Biochemist: The target is a Cetobacterium protein containing a dinitrogenase iron-molybdenum cofactor biosynthesis domain, and the site spans a strand and nearby helices. Our binder is a nanobody, numbered sequentially.

Target: MKIAIVADNNKVSQHFGKAPGFFVYDGTNKTYYESIGHGAIPKQLKELGIDFVACGGIGEGAMNNLKEMNIKAFTGLEGFCDDIANGFFKQILVTGNSGCNSHDHSHHSHHSCNCKCGK

Starting nanobody: QVQLQESGGGLVQAGGSLRLSCAVSGSSFRPLAMGWYRQAPGKQREFVASISINGRTEYRDSVKGRFTISRDNAKNTVYLQMNSLKPEDTAVYYCNALRDLDEDGLEFRLYWGQGTQVTVSS

Modelled complex:
Amino acid sequence: MKIAIVADNNKVSQHFGKAPGFFVYDGTNKTYYESIGHGAIPKQLKELGIDFVACGGIGEGAMNNLKEMNIKAFTGLEGFCDDIANGFFKQILVTGNSGCNSHDHSHHSHHSCNCKCGK
Amino acid sequence: QVQLQESGGGLVQAGGSLRLSCAVSGSSFRPLAMGWYRQAPGKQREFVASISINGRTEYRDSVKGRFTISRDNAKNTVYLQMNSLKPEDTAVYYCNALRDLDEDGLEFRLYWGQGTQVTVSS
């Protein structure tokens, strides 16, 4: 599982769309990627195969872009990215497989729930 | 508005125990997960424990065996039982709650409480 944290230096960015870059955490590996332009981060994440992205704050346009790319977005985080990666992995780990969490629509809008939690 | 309220902090001698509580109010949603973080002076906020709506738990390694997280889903309340407290556990303890904001399962938000001080004296 790969998770990205949108960063301003070593802290989670409170401004997703203006962030200078992001860290990607993949098990024990940590990699930094620079933003290639304003509004570019969602596409960069999609191309890297990122399923989950974390930030402090995000604008409606960037959120919509993430949703169109089927990337799960977690907002309201604070602090240093490494500490968030540790705690956040553990916190989302306890939720289990969030892909099974009950949206009954396939595809989506018809689209939950699909560990075929269709029941 | 969603609000989280911590309680149960205070001053305790090393080796002692405290029980923190945190309740979610201002909305009827049930959080997917609730957790505790802490921040000591001059340090960054760090993970302590989390618990899912299904009762699954995770702990920071340094507190395993001493701290126990639990939740009451009917009250949207999380608890942290802290035993064998050490001076290193001195911090402001913050609770948080993870909310699913999007029926498609694509948008989630963490909400934070204002914190409660725990001070462990030697």

Structural biologist: All structures and binding changes here are computed, not measured. The nanobody's CDR3 pairs with the target strand K72–T75, while its framework and CDR2 meet the helix carrying target Q91.

Biochemist: In CDR3, L98 rests on target F74, and L106 on target K67, N70 and K72. Would I regret ordering L98→R + L106→F?

Structural biologist: Probably; predicted binding is far worse. No reliable pose emerges, perhaps because a charge or a bulkier ring fits poorly.

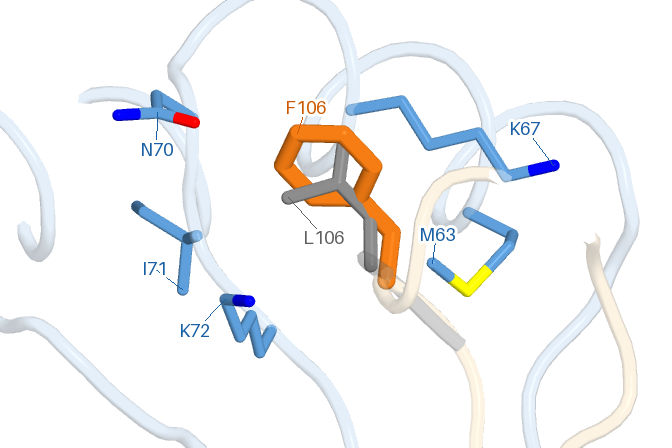
L106→F near target K67, N70 and K72, with the old side chain gray, the new orange and the target blue. Here and below, any dashes link polar atoms that lie close in one sampled model; the text goes by what most predictions agree on, which may be fewer bonds.

Biochemist: CDR1's L32 grazes target T95, and CDR3's N96 hydrogen-bonds to target Q91. What does L32→D + N96→G do to the complex?

Structural biologist: It greatly weakens the modelled complex, leaving the pose uncertain. Glycine lacks the amide that bonded Q91, though the aspartate may also matter.

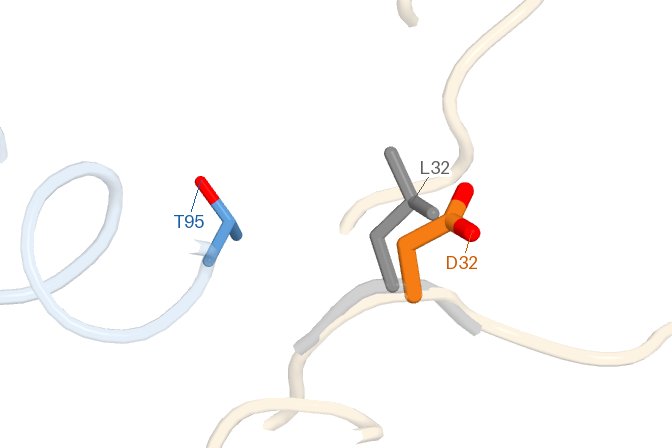
L32→D overlaid on the parent's pose, with target T95.

Biochemist: CDR1's G35 brushes target Q91; in CDR3, G105 brushes target K72 and D100 has no steady partner. Does G35→A + D100→E + G105→P hurt binding?

Structural biologist: Yes, predicted binding suffers. A35 packs against Q91, P105 loses contact, and binder D104 replaces D102 in a salt bridge to target K67. Proline may reshape the loop.

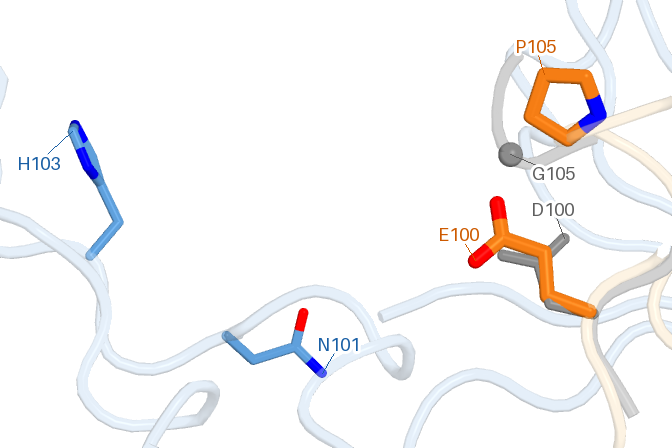
G105→P and D100→E with target N101 and H103.

Biochemist: CDR2's S52 hydrogen-bonds to target V94's backbone. In CDR3, E103 is free and F108 lies against target K72 and F74. Does S52→L + E103→L + F108→L retain, exceed or fall short of the parent sequence's binding?

Structural biologist: It falls short in the prediction. L108 keeps those contacts, but the pose shifts and CDR2 loosens, plausibly because L52 lacks serine's hydroxyl.

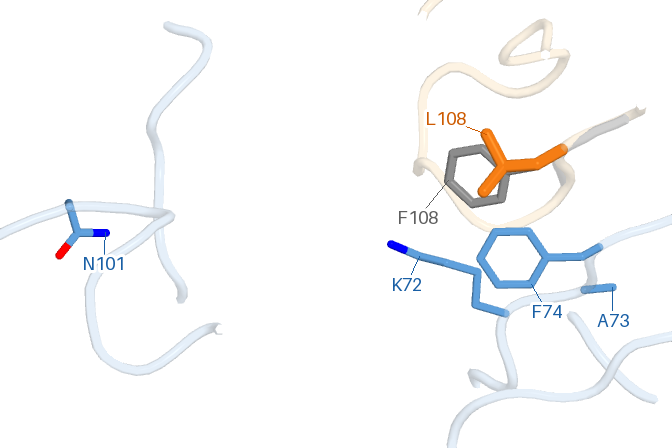
F108→L with target K72, A73 and F74.

Biochemist: CDR3's D102 forms a salt bridge with target K67, while L106 and F108 line the target strand. Is the target bound less tightly after D102→T + L106→I + F108→R?

Structural biologist: Yes, far less tightly in the model. I106 preserves its contacts, but position 102 and binder E107 both lose K67. R108 stops packing against target K72, possibly through charge repulsion.

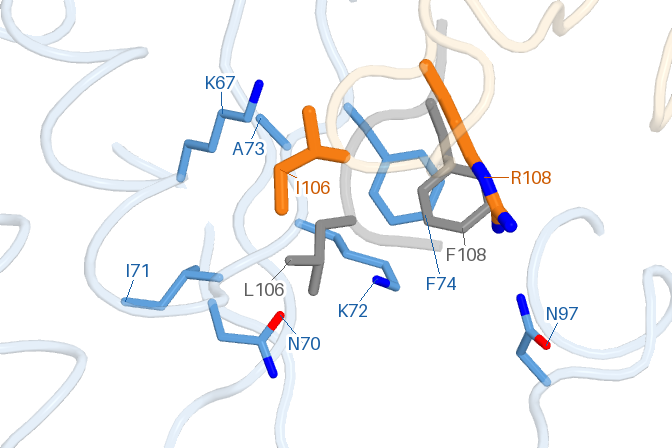
F108→R and L106→I with target K67, K72 and F74.

Biochemist: CDR1's M34 skims target Q91, and CDR3's D104 has no lasting contact. Would I regret M34→L + D104→N?

Structural biologist: Not really; predicted binding is about unchanged, as are their contacts. The charge at 104 looks dispensable.

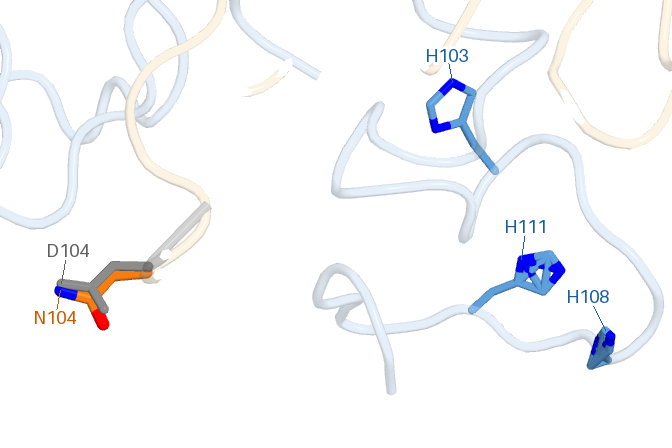
D104→N with target H103, H108 and H111.

Biochemist: CDR2's Y59 grazes target K90, D104 is free, and F108 meets target K72 and F74. What does Y59→W + D104→S + F108→I do to the complex?

Structural biologist: It strengthens the predicted complex and becomes the parent sequence. W59 and S104 add no contacts, while I108 keeps the packing and strand pairing. Binder L110 gains target F74 as L98 loses it, and binder R45 loses its salt bridge to target E78. Isoleucine's β-branching may suit the strand, but its contribution isn't isolated.

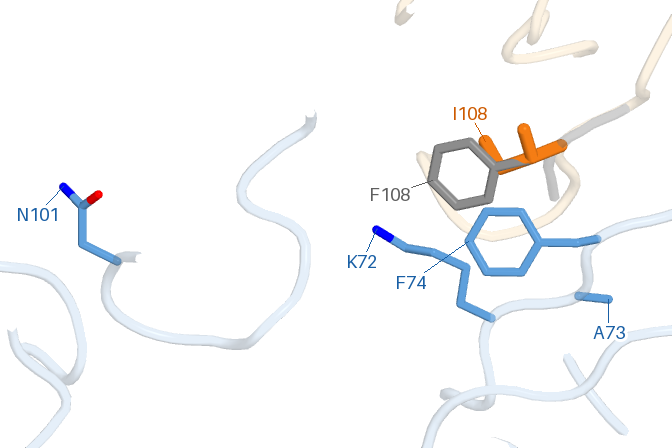
F108→I with target K72, A73 and F74.

Biochemist: In CDR1, A33 lightly touches target V94 and T95, and G35 target Q91. Before I order A33→T + G35→Y, does it hurt binding?

Structural biologist: Yes, predicted binding suffers badly, without a dependable pose. There may be little room for larger side chains against this helix.

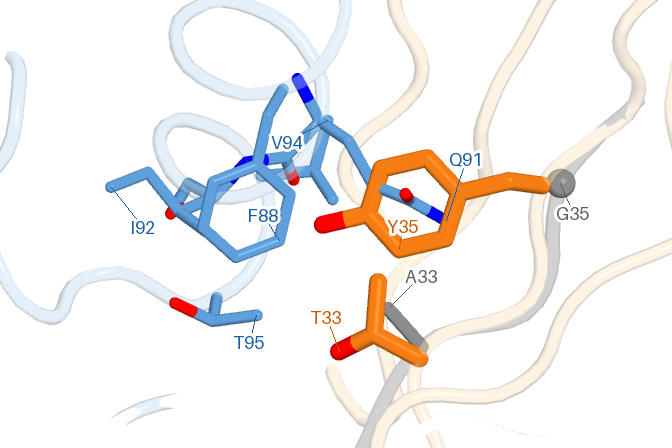
G35→Y and A33→T overlaid on the parent's pose, with target Q91, V94 and T95.

Biochemist: D102 pairs with target K67, and L106 lies along target K67, N70 and K72. How does D102→S + L106→I compare with the parent sequence?

Structural biologist: Its computed binding falls short. I106 adds target I71, but binder I108 slips off target K72, and S102 cannot make the salt bridge. Losing that charge is a plausible cause, although both D102 replacements come with I106.

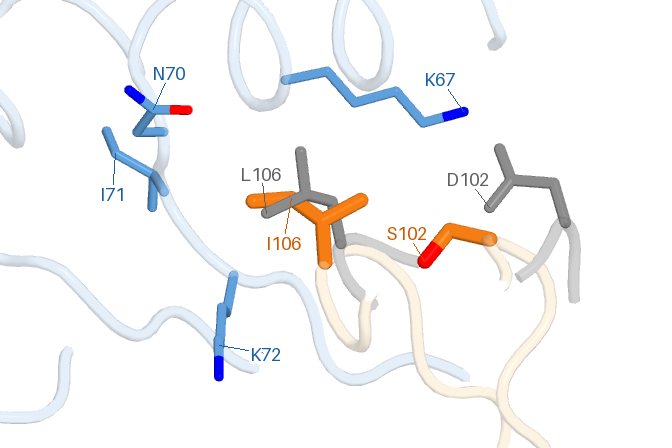
L106→I and D102→S with target K67, N70, I71 and K72.

Biochemist: L32 grazes target T95, and L98 now only brushes target F74, F88, Q91 and T95. Will L32→S + L98→Y loosen binding?

Structural biologist: Yes, predicted binding is much looser. Y98 packs against F74, Q91 and T95 and hydrogen-bonds to Q91, while S32 loses contact and binder L110 leaves F88. The contacts don't explain so large a drop.

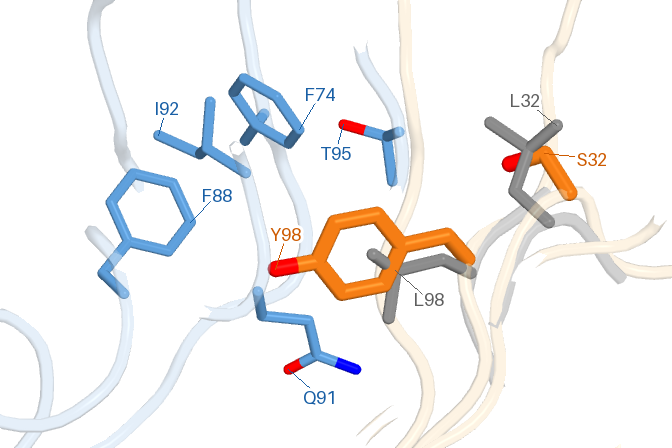
L98→Y and L32→S with target F74, F88, Q91 and T95.

Biochemist: A33 skims target V94 and T95; CDR3's L110 sits against target F74, L77 and F88. Is A33→S + L110→V something I'd regret?

Structural biologist: No, it improves predicted binding and becomes the parent sequence. S33 packs on T95 and hydrogen-bonds to target Q91, a bond binder S50 gives up. V110 trades F74 for target T75, and binder L98 settles against F88. The hydroxyl, snugger nonpolar packing or both could help.

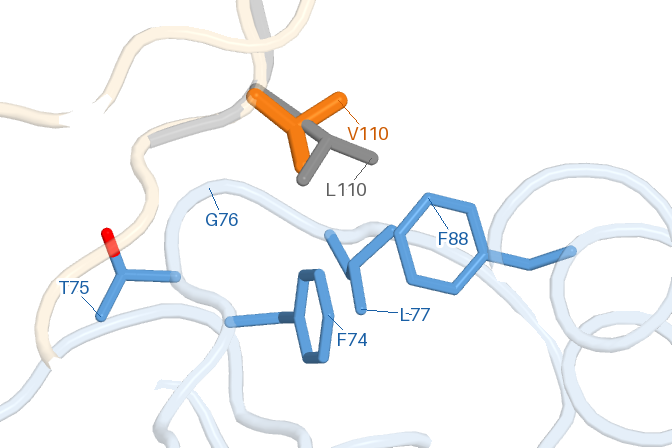
L110→V with target F74, T75, L77 and F88.

Biochemist: W59 brushes target K90, and V110 contacts target T75, L77 and F88. What does W59→R + V110→I do to the complex's strength?

Structural biologist: Nothing notable is predicted. R59 makes no steady contact, and I110 swaps L77 for target F74. Position 59 seems peripheral, and 110 apparently accepts either β-branched hydrophobe.

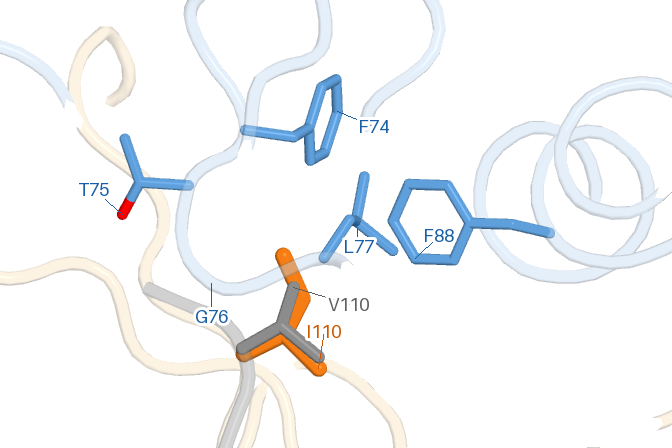
V110→I with target F74, T75, L77 and F88.

Biochemist: S33 bonds to target Q91, CDR2's R56 touches target G118, and V110 meets target T75, L77 and F88. Does S33→A + R56→G + V110→L hurt binding?

Structural biologist: Yes, modelled binding suffers. The Q91 bond returns to binder S50, G56 loses G118, and binder L98 leaves F88. Undoing the two earlier edits probably matters, though G56 may contribute.

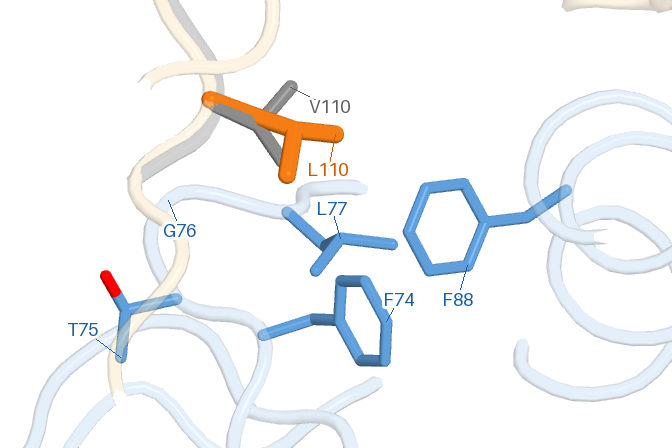
V110→L with target F74, T75, L77 and F88.

Biochemist: S52 rests on target V94, and I108 on target K72 and F74. Does S52→I + I108→Q match the parent sequence?

Structural biologist: It falls far short in the prediction, with no trustworthy pose. Isoleucine may crowd V94, and polar glutamine may cover F74 poorly.

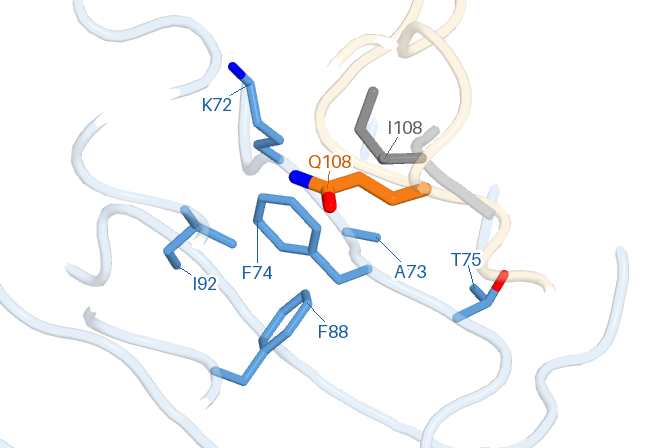
I108→Q overlaid on the parent's pose, with target K72 and F74.

Biochemist: S33 engages target Q91 and T95, while L106 and I108 flank target K72. Is the target held less tightly after S33→T + L106→N + I108→V?

Structural biologist: Yes, far less tightly by prediction, and the pose is unresolved. N106 and V108 both reduce nonpolar surface along the strand, while T33 may crowd the helix.

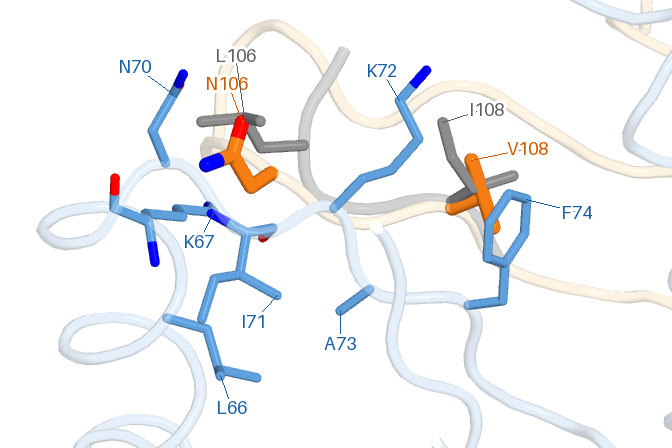
L106→N and I108→V overlaid on the parent's pose, with target K67, K72 and F74.

Biochemist: G35 grazes target Q91, I108 covers target F74, and V110 meets target L77 and F88. Would I regret G35→D + I108→D + V110→Y?

Structural biologist: Probably; expected binding is far worse, with no credible pose. Burying carboxylates is costly, and tyrosine may overfill valine's space.

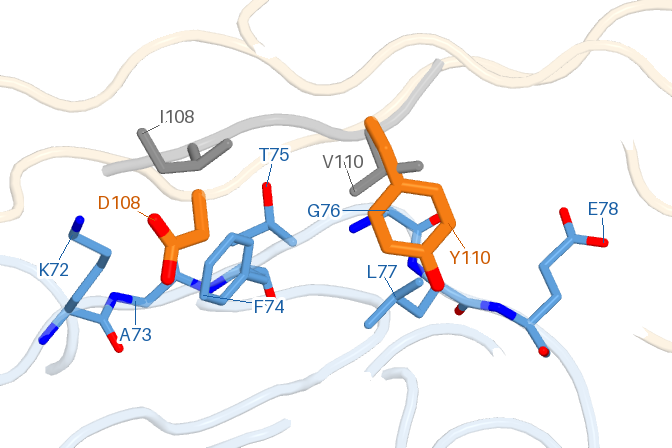
V110→Y and I108→D overlaid on the parent's pose, with target F74, T75 and L77.

Biochemist: S33 hydrogen-bonds to target Q91, and I108 packs against target K72 and F74. What does S33→A + I108→F do to the complex?

Structural biologist: It weakens the predicted complex. F108 keeps those contacts and adds a hydrogen bond to target T75, but A33 cannot bond Q91, and binder L98 leaves target F88. Both variants restoring A33 fare worse, which suggests serine helps without isolating it.

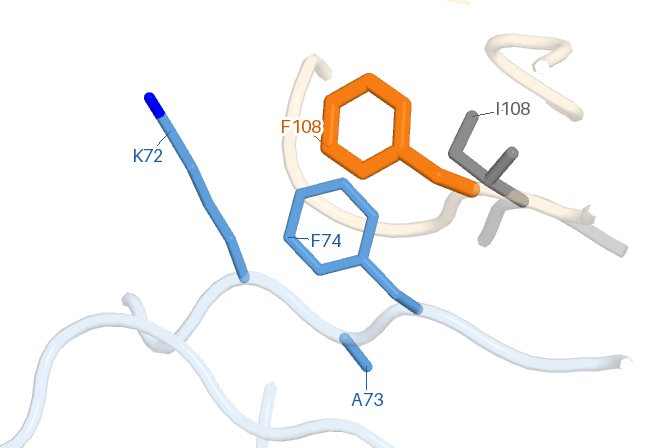
I108→F with target K72, A73 and F74.

Biochemist: Which design comes out best?

Structural biologist: The one carrying A33→S + Y59→W + D104→S + F108→I + L110→V. It has a confidently modelled interface and is predicted to bind far better than the start.

Its sequence: QVQLQESGGGLVQAGGSLRLSCAVSGSSFRPLSMGWYRQAPGKQREFVASISINGRTEWRDSVKGRFTISRDNAKNTVYLQMNSLKPEDTAVYYCNALRDLDESGLEIRVYWGQGTQVTVSS

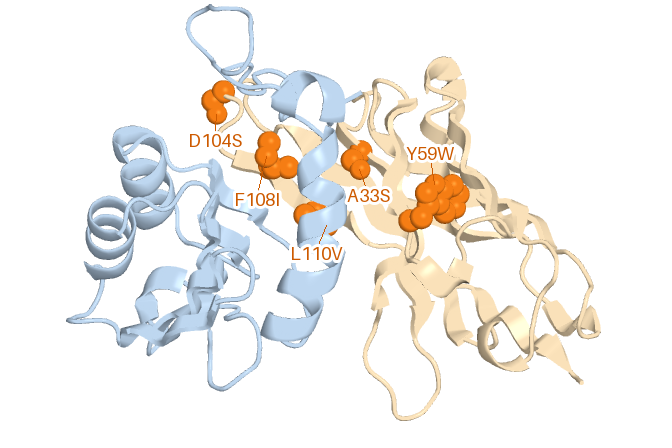
The whole final complex, target pale blue and nanobody pale orange, with changed side chains as orange spheres.

Biochemist: What does this target want from a binder?

Structural biologist: The predictions favor a CDR3 that pairs its backbone with target A73 and T75 and offers aliphatic side chains: leucine at 106, isoleucine at 108, and valine or isoleucine at 110, with L98 against target F88. They favor acidic D102 and E107 beside target K67, hydrogen bonds from binder S33, Y37 and N96 to target Q91, and a small serine at 52 against target V94. Binder positions 59 and 104 look tolerant.

They disfavor enlarging binder positions 35 or 52, putting polar or charged groups at 108, and removing the charge at 102. Since edits always come in groups, each single-position preference remains an inference.